Interviewer: A loop phenylalanine, with a glutamate beside it, marks this site on ribonuclease VapC from Microbacterium.

The target sequence is: MLIYVDTSAALKRVFEEDESAALMTAIDEAVLGGDRLISSHLTRVELGRGIRRRIEFESHARLTSAFEAATADIAFAPMSPSIIESARIIGPPVLRSLDAIHLAAAIAVGAGEVWTYDERLAAASEEMGIVARMPS

The starting minibinder, 82 residues long, is: MRPARLNLQGLVRAPIRRLRDRDVRRRILDEAARIQRAYRGEPEIAAEYLDDLRRLLAGLPLAPEVRREIADALEWYESVNR

Predicted structure:
């Protein structure tokens, strides 16, 4: 099964938060069971910027190491024009633009689940019939 | 609001993915988890666990780049928690 991992979930692999231990265990179990992690290149942009905001005064090597930790075992799907067109209209009006892109990308790759800690993305995913997970 | 804490398991997981020995990978991850738990309540014991892991790594047949990446992660984690 393909599991779409968004930025909020991937960040917990770099920063220890209350849910991080449960997330790390869930990822290990999913990959061991033959599931595959996928995301979009939007997630790479968000991770790079999010990591830089949280880690001040660190070397570029350490920033790279954090990014590699966040993206380990994740394949990244291309951002096609059809994903952008779908994102323009997908989901409820309250869904933010970046989350709409995540949802459109998850659908386009055929993800069976979306792993996110963003409640709006989780709710929109469920409305589209895609199971949302927040391991805790 | 607390400063962000590094996830040592996450930092170590990336370089050890290249190791073929599953038991060695699991042991390194278990030691990283133990260090993280200790820093939450007993930082002096956490420092001892860090030294224990460094000694374990010294005795393992690791590729030089894997050894360096894990050592860098431990050094970074220690520097943030001083």
């Amino acid at each position: 099964m393909l599991i779409y991992v968004d930025t909020s979930a991937a960040l917990k692999r770099v920063f220890e938060e209350d849910e991080s231990a449960a997330l790390m265990t869930a990822i290990d179990e999913a990959v061991l069971g033959g599931d595959r992690l996928i995301s979009s290149h939007l997630t790479r942009v968000e991770l790079g910027r999010g990591i830089r905001r949280r880690i001040e005064f660190e070397s570029h090597a350490r920033l790279t190491s954090a990014f590699e930790a966040a993206t380990a075992d994740i394949a990244f799907a291309p951002m096609s024009p059809s994903i952008i067109e779908s994102a323009r209209i997908i989901g409820p009006p309250v869904l933010r633009s970046l989350d709409a892109i995540h949802l459109a990308a998850a659908i386009a790759v055929g993800a069976g689940e979306v792993w996110t800690y963003d409640e709006r993305l989780a709710a929109a995913s469920e409305e589209m019939g895609i199971v949302a997970r927040m391991p805790s | 609001m607390r400063p962000a804490r590094l996830n040592l398991q996450g930092l170590v997981r990336a370089p050890i993915r290249r190791l073929r020995d599953r038991d060695v990978r699991r042991r390194i991850l278990d030691e990283a988890a133990r260090i993280q738990r200790a820093y939450r309540g007993e930082p002096e014991i956490a420092a001892e666990y860090l030294d224990d892991l460094r000694r374990l790594l010294a005795g393992l047949p690791l590729a030089p780049e894997v050894r360096r990446e894990i050592a860098d992660a431990l050094e970074w984690y220690e520097s943030v928690n001083r």

How do they meet?

Designer: Every structure and binding effect here is inferred by computation, and none is measured. The binder's opening loop lies along the target's, with binder Leu6 against target Phe15 and binder Arg5 and Asn7 hydrogen-bonded to target backbone. The binder's first, second and fourth helices supply further contacts.

Interviewer: The first trial is Gly10Glu, in the binder's first helix. What happens?

Designer: It is predicted to weaken binding greatly. Glycine only grazes target Arg13, Met24 and Ala69, and with glutamate the binder has no reliable placement. There may be too little room here for a long, charged side chain.

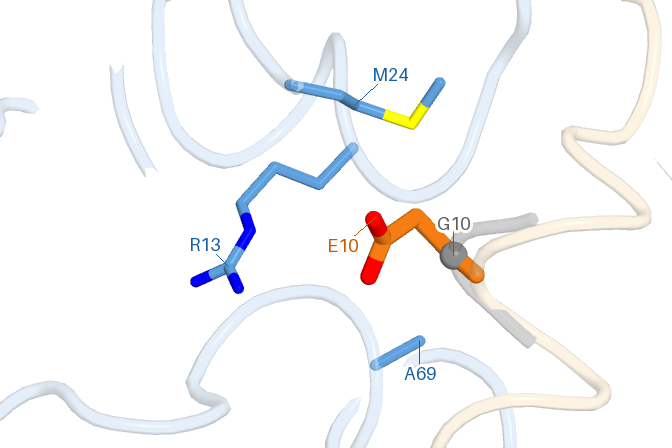
Gly10Glu, with the old residue in gray, the new in orange, and target Arg13, Met24 and Ala69 in blue. In every panel, a dashed line is a polar contact in that particular model; the text goes by what most predictions agree on, which may be fewer bonds.

Interviewer: And Gly10Asn, at the same position?

Designer: This is predicted to weaken binding too, though less severely. Asparagine rests against target Arg13, Ala69 and Ala70, but binder Gln36 loses its hydrogen bond to target Glu16. Both replacements suggest that glycine lets the helix sit close without displacing the rest of the binder.

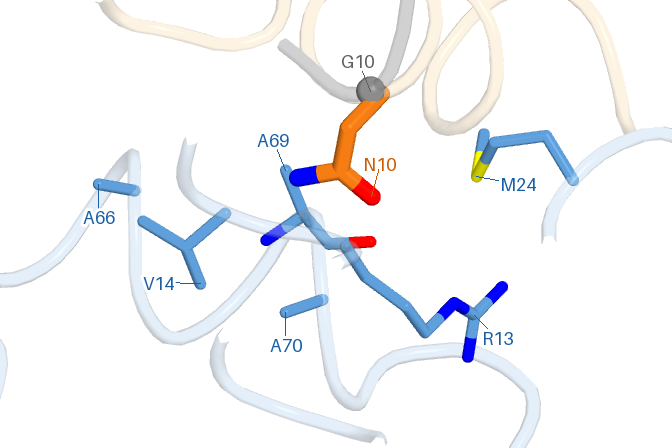
Gly10Asn among target Arg13, Met24, Ala69 and Ala70.

Interviewer: What about Leu6His, in the opening loop?

Designer: The mutation is predicted to weaken binding sharply. Leucine lies against target Phe15, whereas the histidine variant yields no trustworthy complex. A polar ring is probably a poor substitute in that hydrophobic contact.

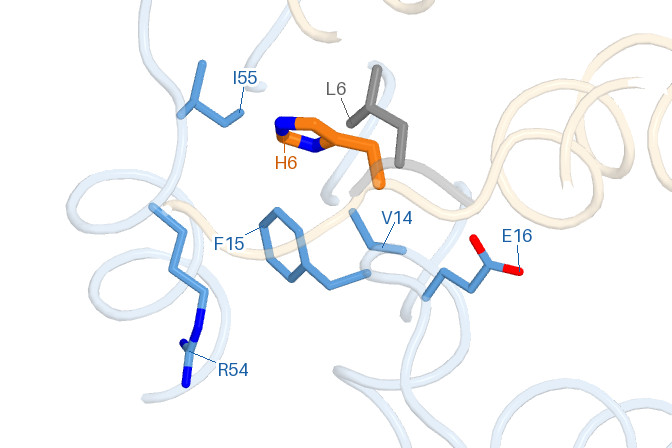
Leu6His beside target Val14, Phe15 and Ile55.

Interviewer: How does Arg13Tyr + Trp76Leu fare, in the first and fourth helices?

Designer: Predicted binding is about unchanged. Binder Arg13 gives up salt bridges to target Asp28 and Asp73, but also its closeness to the target's own positive Arg13. Tyrosine instead meets target Met24, Ile27 and Asp28. Leucine keeps tryptophan's contacts with target Arg62 and Ala66 but loses the hydrogen bond to Glu58. Gains and losses may cancel, and the starting design remains the parent.

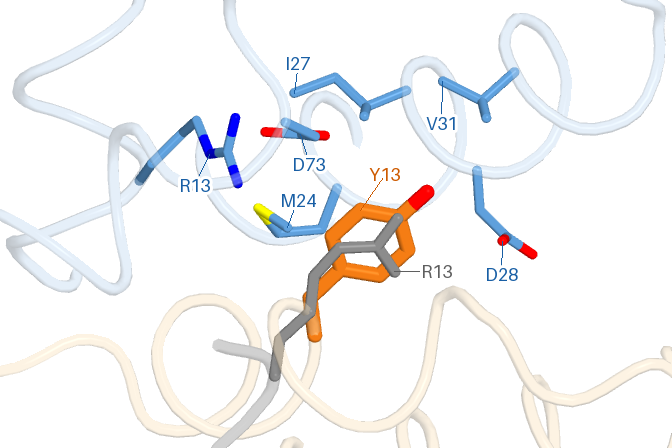
Arg13Tyr with target Arg13, Met24, Ile27, Asp28 and Asp73.

Interviewer: What does Gln9Lys + Ser79Leu do in those same helices?

Designer: The pair is predicted to weaken binding greatly. In the parent, Gln9 just brushes target Met24, and Ser79 just brushes target Arg62. The variant cannot be placed with confidence, and such light contacts do not explain why or single out either mutation.

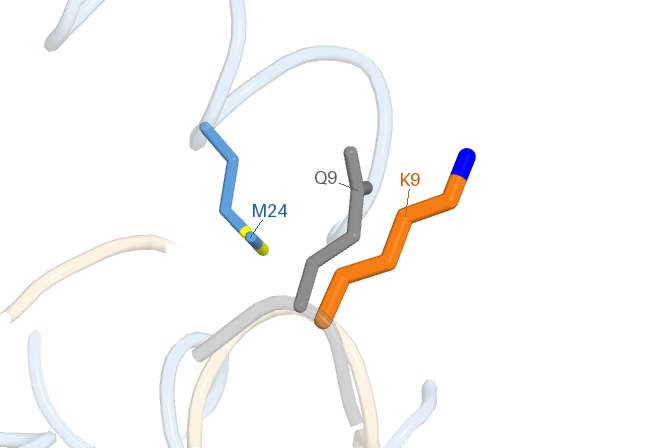
Gln9Lys next to target Met24.

Interviewer: Back in the opening loop, what comes of Ala4Pro?

Designer: It is predicted to strengthen binding, and this variant becomes the parent. Alanine hardly reaches target Phe15 and Arg54, while proline settles against Phe15 and Ile55. Its ring offers more nonpolar surface and restricts the backbone, which may hold the loop in a suitable shape.

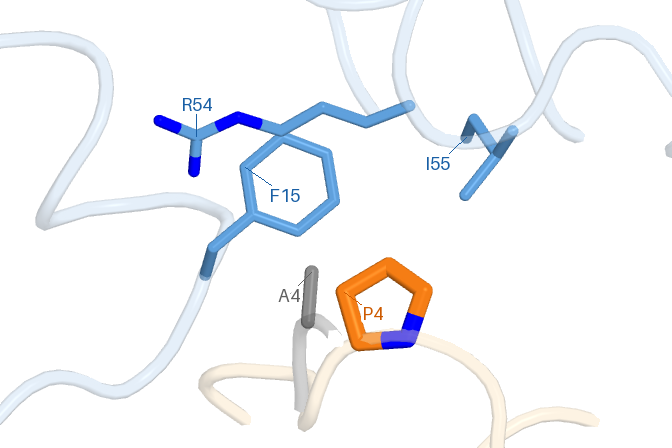
Ala4Pro near target Phe15, Arg54 and Ile55.

Interviewer: And Leu11Trp + Arg40Gly, in the first and second helices?

Designer: Together they are predicted to weaken binding severely, leaving no dependable pose. Binder Leu11 skims target Arg13, Ser65, Ala66 and Ala69, where tryptophan may be too bulky. Glycine removes binder Arg40's salt bridge to target Glu16 and could loosen the helix. Either change might be responsible.

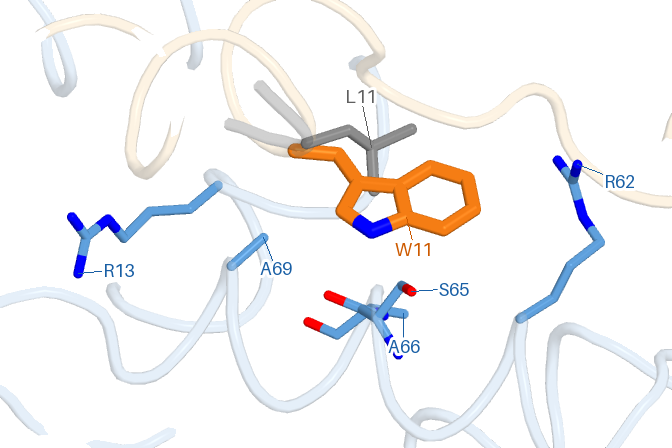
Leu11Trp facing target Arg13, Ser65, Ala66 and Ala69.

Interviewer: What is the effect of Val80Phe, in the fourth helix?

Designer: On this parent it is predicted to weaken binding. Valine has no consistent target contact. Phenylalanine reaches target Ile55, but binder Pro4 loses its contact with that same residue, so the ring may merely displace a useful interaction.

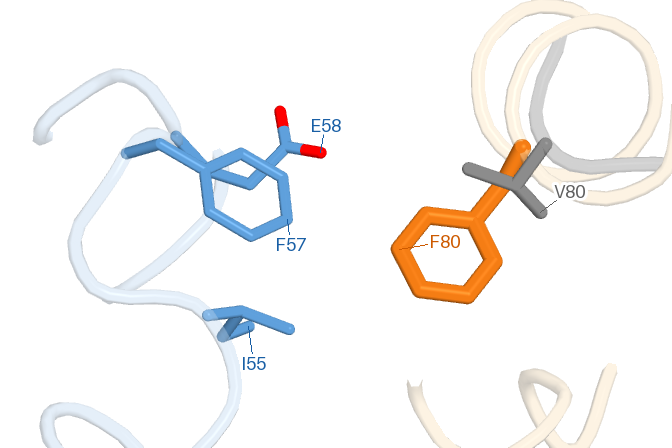
Val80Phe with target Ile55, Phe57 and Glu58.

Interviewer: Arg5Glu reverses a charge in the opening loop. With what result?

Designer: The reversal is predicted to weaken binding. The backbone hydrogen bond to target Glu16 survives, but binder Asn7 no longer rests against that glutamate. A positive side chain presumably suits this acidic neighbor better than a negative one.

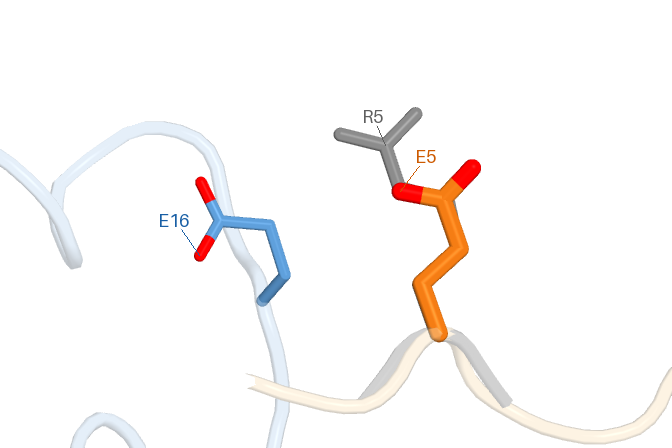
Arg5Glu beside target Glu16.

Interviewer: How about Arg5Gln + Gln36Glu, in the loop and second helix?

Designer: This combination is also predicted to weaken binding. Binder Gln5 keeps the backbone bond and leans on target Glu16, while binder Asn7 again loses that contact. At binder position 36, a hydrogen bond to Glu16 gives way to two negative charges close together. Repulsion is plausible, though losing the arginine may matter too.

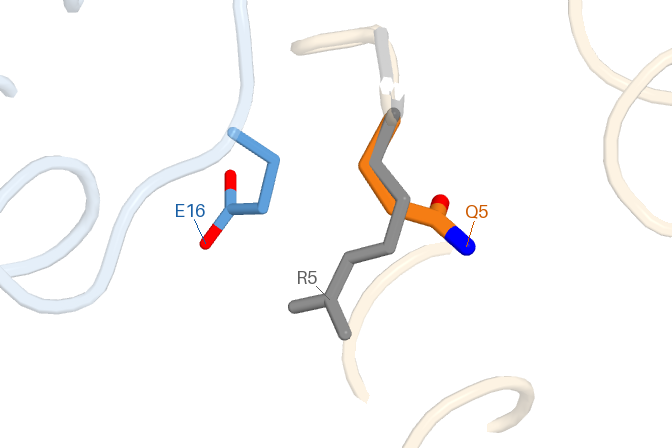
Arg5Gln alongside target Glu16.

Interviewer: What happens with Arg13Tyr + Trp76Phe?

Designer: These are predicted to strengthen binding, and both join Pro4 in the parent. Tyrosine removes the positive charge near target Arg13, lies against Met24, Asp28, Ala72 and Asp73, and hydrogen-bonds to Asp73. Binder Arg25 takes over the salt bridge to target Asp28. Phenylalanine keeps contact with target Ile55 and Arg62 and adds Phe57, while losing Glu58. The earlier pairing with leucine hints that position 76 prefers a ring, but that design lacks Pro4, so neither mutation can take sole credit.

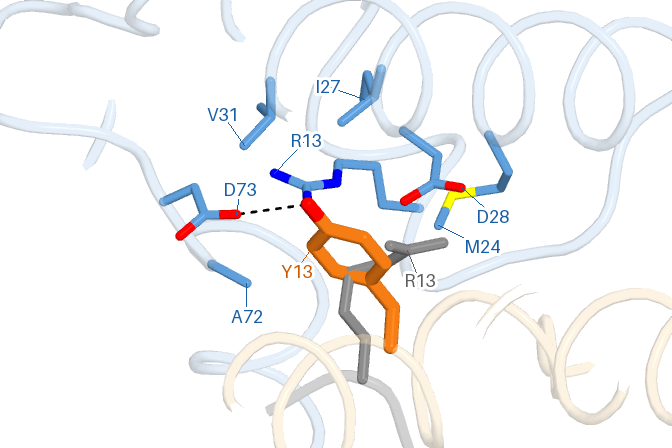
Arg13Tyr among target Arg13, Met24, Asp28, Ala72 and Asp73.

Interviewer: And Pro3Lys + Val80Phe, near opposite ends of the binder?

Designer: The two are predicted to strengthen binding and are carried forward. Neither proline nor lysine at position 3 holds a steady target contact. In this parent Val80 already touches target Ile55, as phenylalanine does after it. Elsewhere, target Glu16 gains a salt bridge from binder Arg5 and a hydrogen bond from binder Gln36, although binder Leu6 leaves Ile55. Since Val80Phe alone is unfavorable on the earlier parent, the difference could come from the lysine or from the changed surroundings.

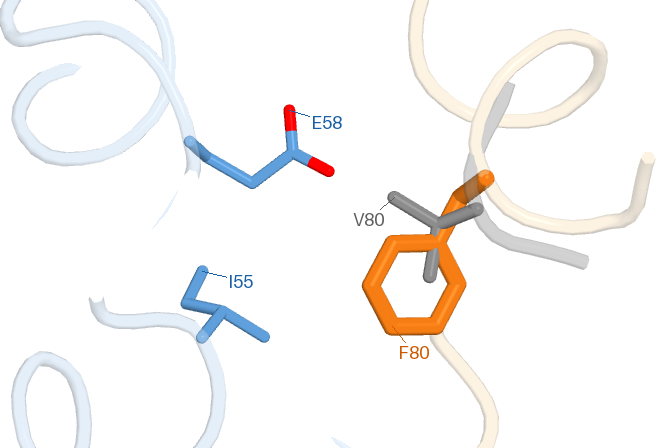
Val80Phe near target Ile55 and Glu58.

Interviewer: What follows from Arg17Phe + Arg40Lys, in the first and second helices?

Designer: They are predicted to leave binding much the same, so the parent stays. Phenylalanine covers target Ala72 and Asp73 as arginine does, but cannot form its salt bridge to Asp73. Lysine bridges to target Glu16, where this parent's Arg40 has no stable contact. That gain may offset the losses, which include the hydrogen bonds from binder Tyr13 and Gln36.

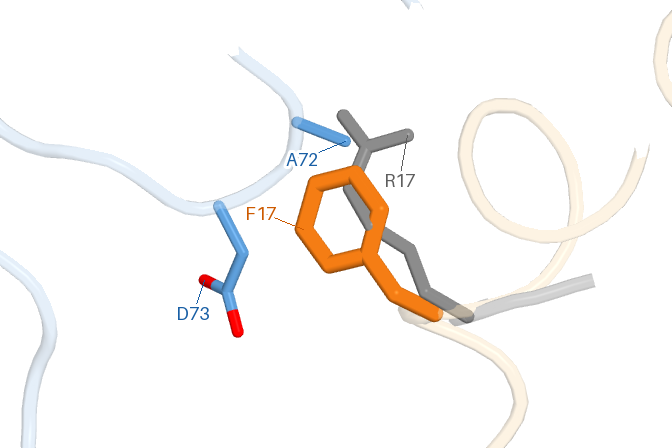
Arg17Phe beside target Ala72 and Asp73.

Interviewer: What does Phe76Ile do in the fourth helix?

Designer: Isoleucine is predicted to weaken binding. Phenylalanine spans target Glu58 and Arg62, while isoleucine retains only Arg62. A broad, flat ring probably covers those long side chains better than a smaller branched group can.

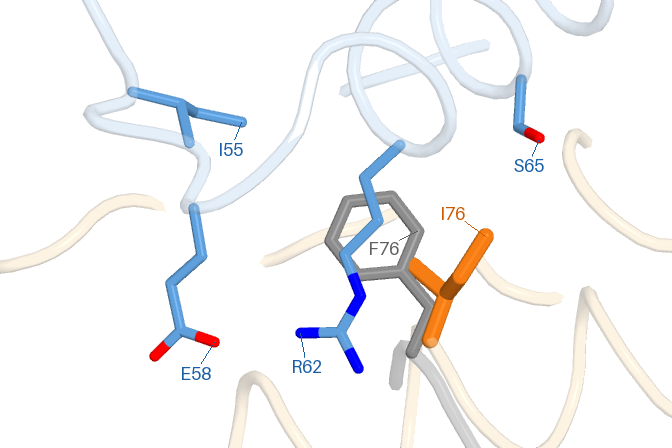
Phe76Ile with target Ile55, Glu58, Arg62 and Ser65.

Interviewer: And Arg25Met, in the second helix?

Designer: That is predicted to weaken binding greatly. Arginine pairs with target Asp28 and lies against Leu32, and the methionine variant has no convincing bound arrangement. Methionine offers a long nonpolar chain without the charge, which points to the salt bridge as the important part.

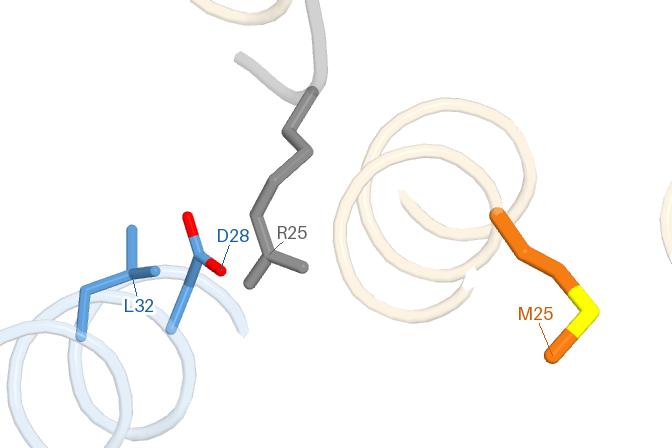
Arg25Met, overlaid on the parent's pose, with target Asp28 and Leu32.

Interviewer: How does Gln9Phe + Arg40Lys turn out?

Designer: It is predicted to weaken binding. Phenylalanine contacts target Met24, as glutamine already does in this parent. Lysine again bridges to target Glu16, but binder Arg5 loses its salt bridge there and binder Gln36 its hydrogen bond. Lys40 also appears in a neutral pair, which casts some suspicion on Phe9 without isolating it.

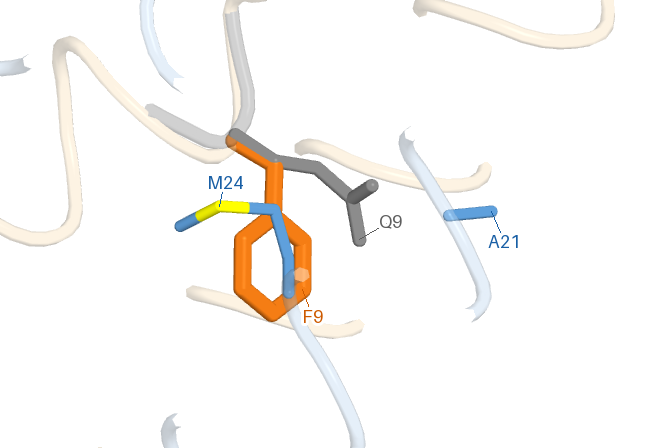
Gln9Phe near target Ala21 and Met24.

Interviewer: Which design comes out best overall?

Designer: The one carrying Pro3Lys + Ala4Pro + Arg13Tyr + Trp76Phe + Val80Phe, which is predicted to bind far more strongly than the start, with a confidently modelled interface.

Its sequence is: MRKPRLNLQGLVYAPIRRLRDRDVRRRILDEAARIQRAYRGEPEIAAEYLDDLRRLLAGLPLAPEVRREIADALEFYESFNR

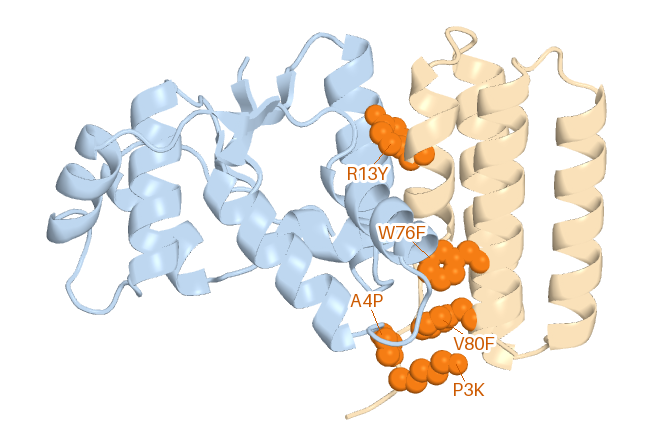
The final complex, with the target in pale blue, the binder in pale orange and the side chains that differ from the start as orange spheres.

Interviewer: So what does this target want from a binder?

Designer: The predictions favor a loop that puts nonpolar Pro4 and Leu6 against target Phe15, while binder Arg5 and Asn7 hydrogen-bond to the neighboring target backbone. Target Glu16 appears to suit positive or neutral polar partners, here binder Arg5 and Gln36.

Along the binder's helices, they favor glycine at position 10 and arginine at 25, facing target Asp28. They also favor an aromatic ring at 76, across target Glu58 and Arg62, together with binder Tyr13 reaching from target Met24 to Asp73. Binder Phe80 on target Ile55 is supported only in combination with other mutations.

They argue against adding a side chain at binder position 10, making 6 polar, placing acids near target Glu16, removing the charge at 25 or trading the ring at 76 for a smaller branched group.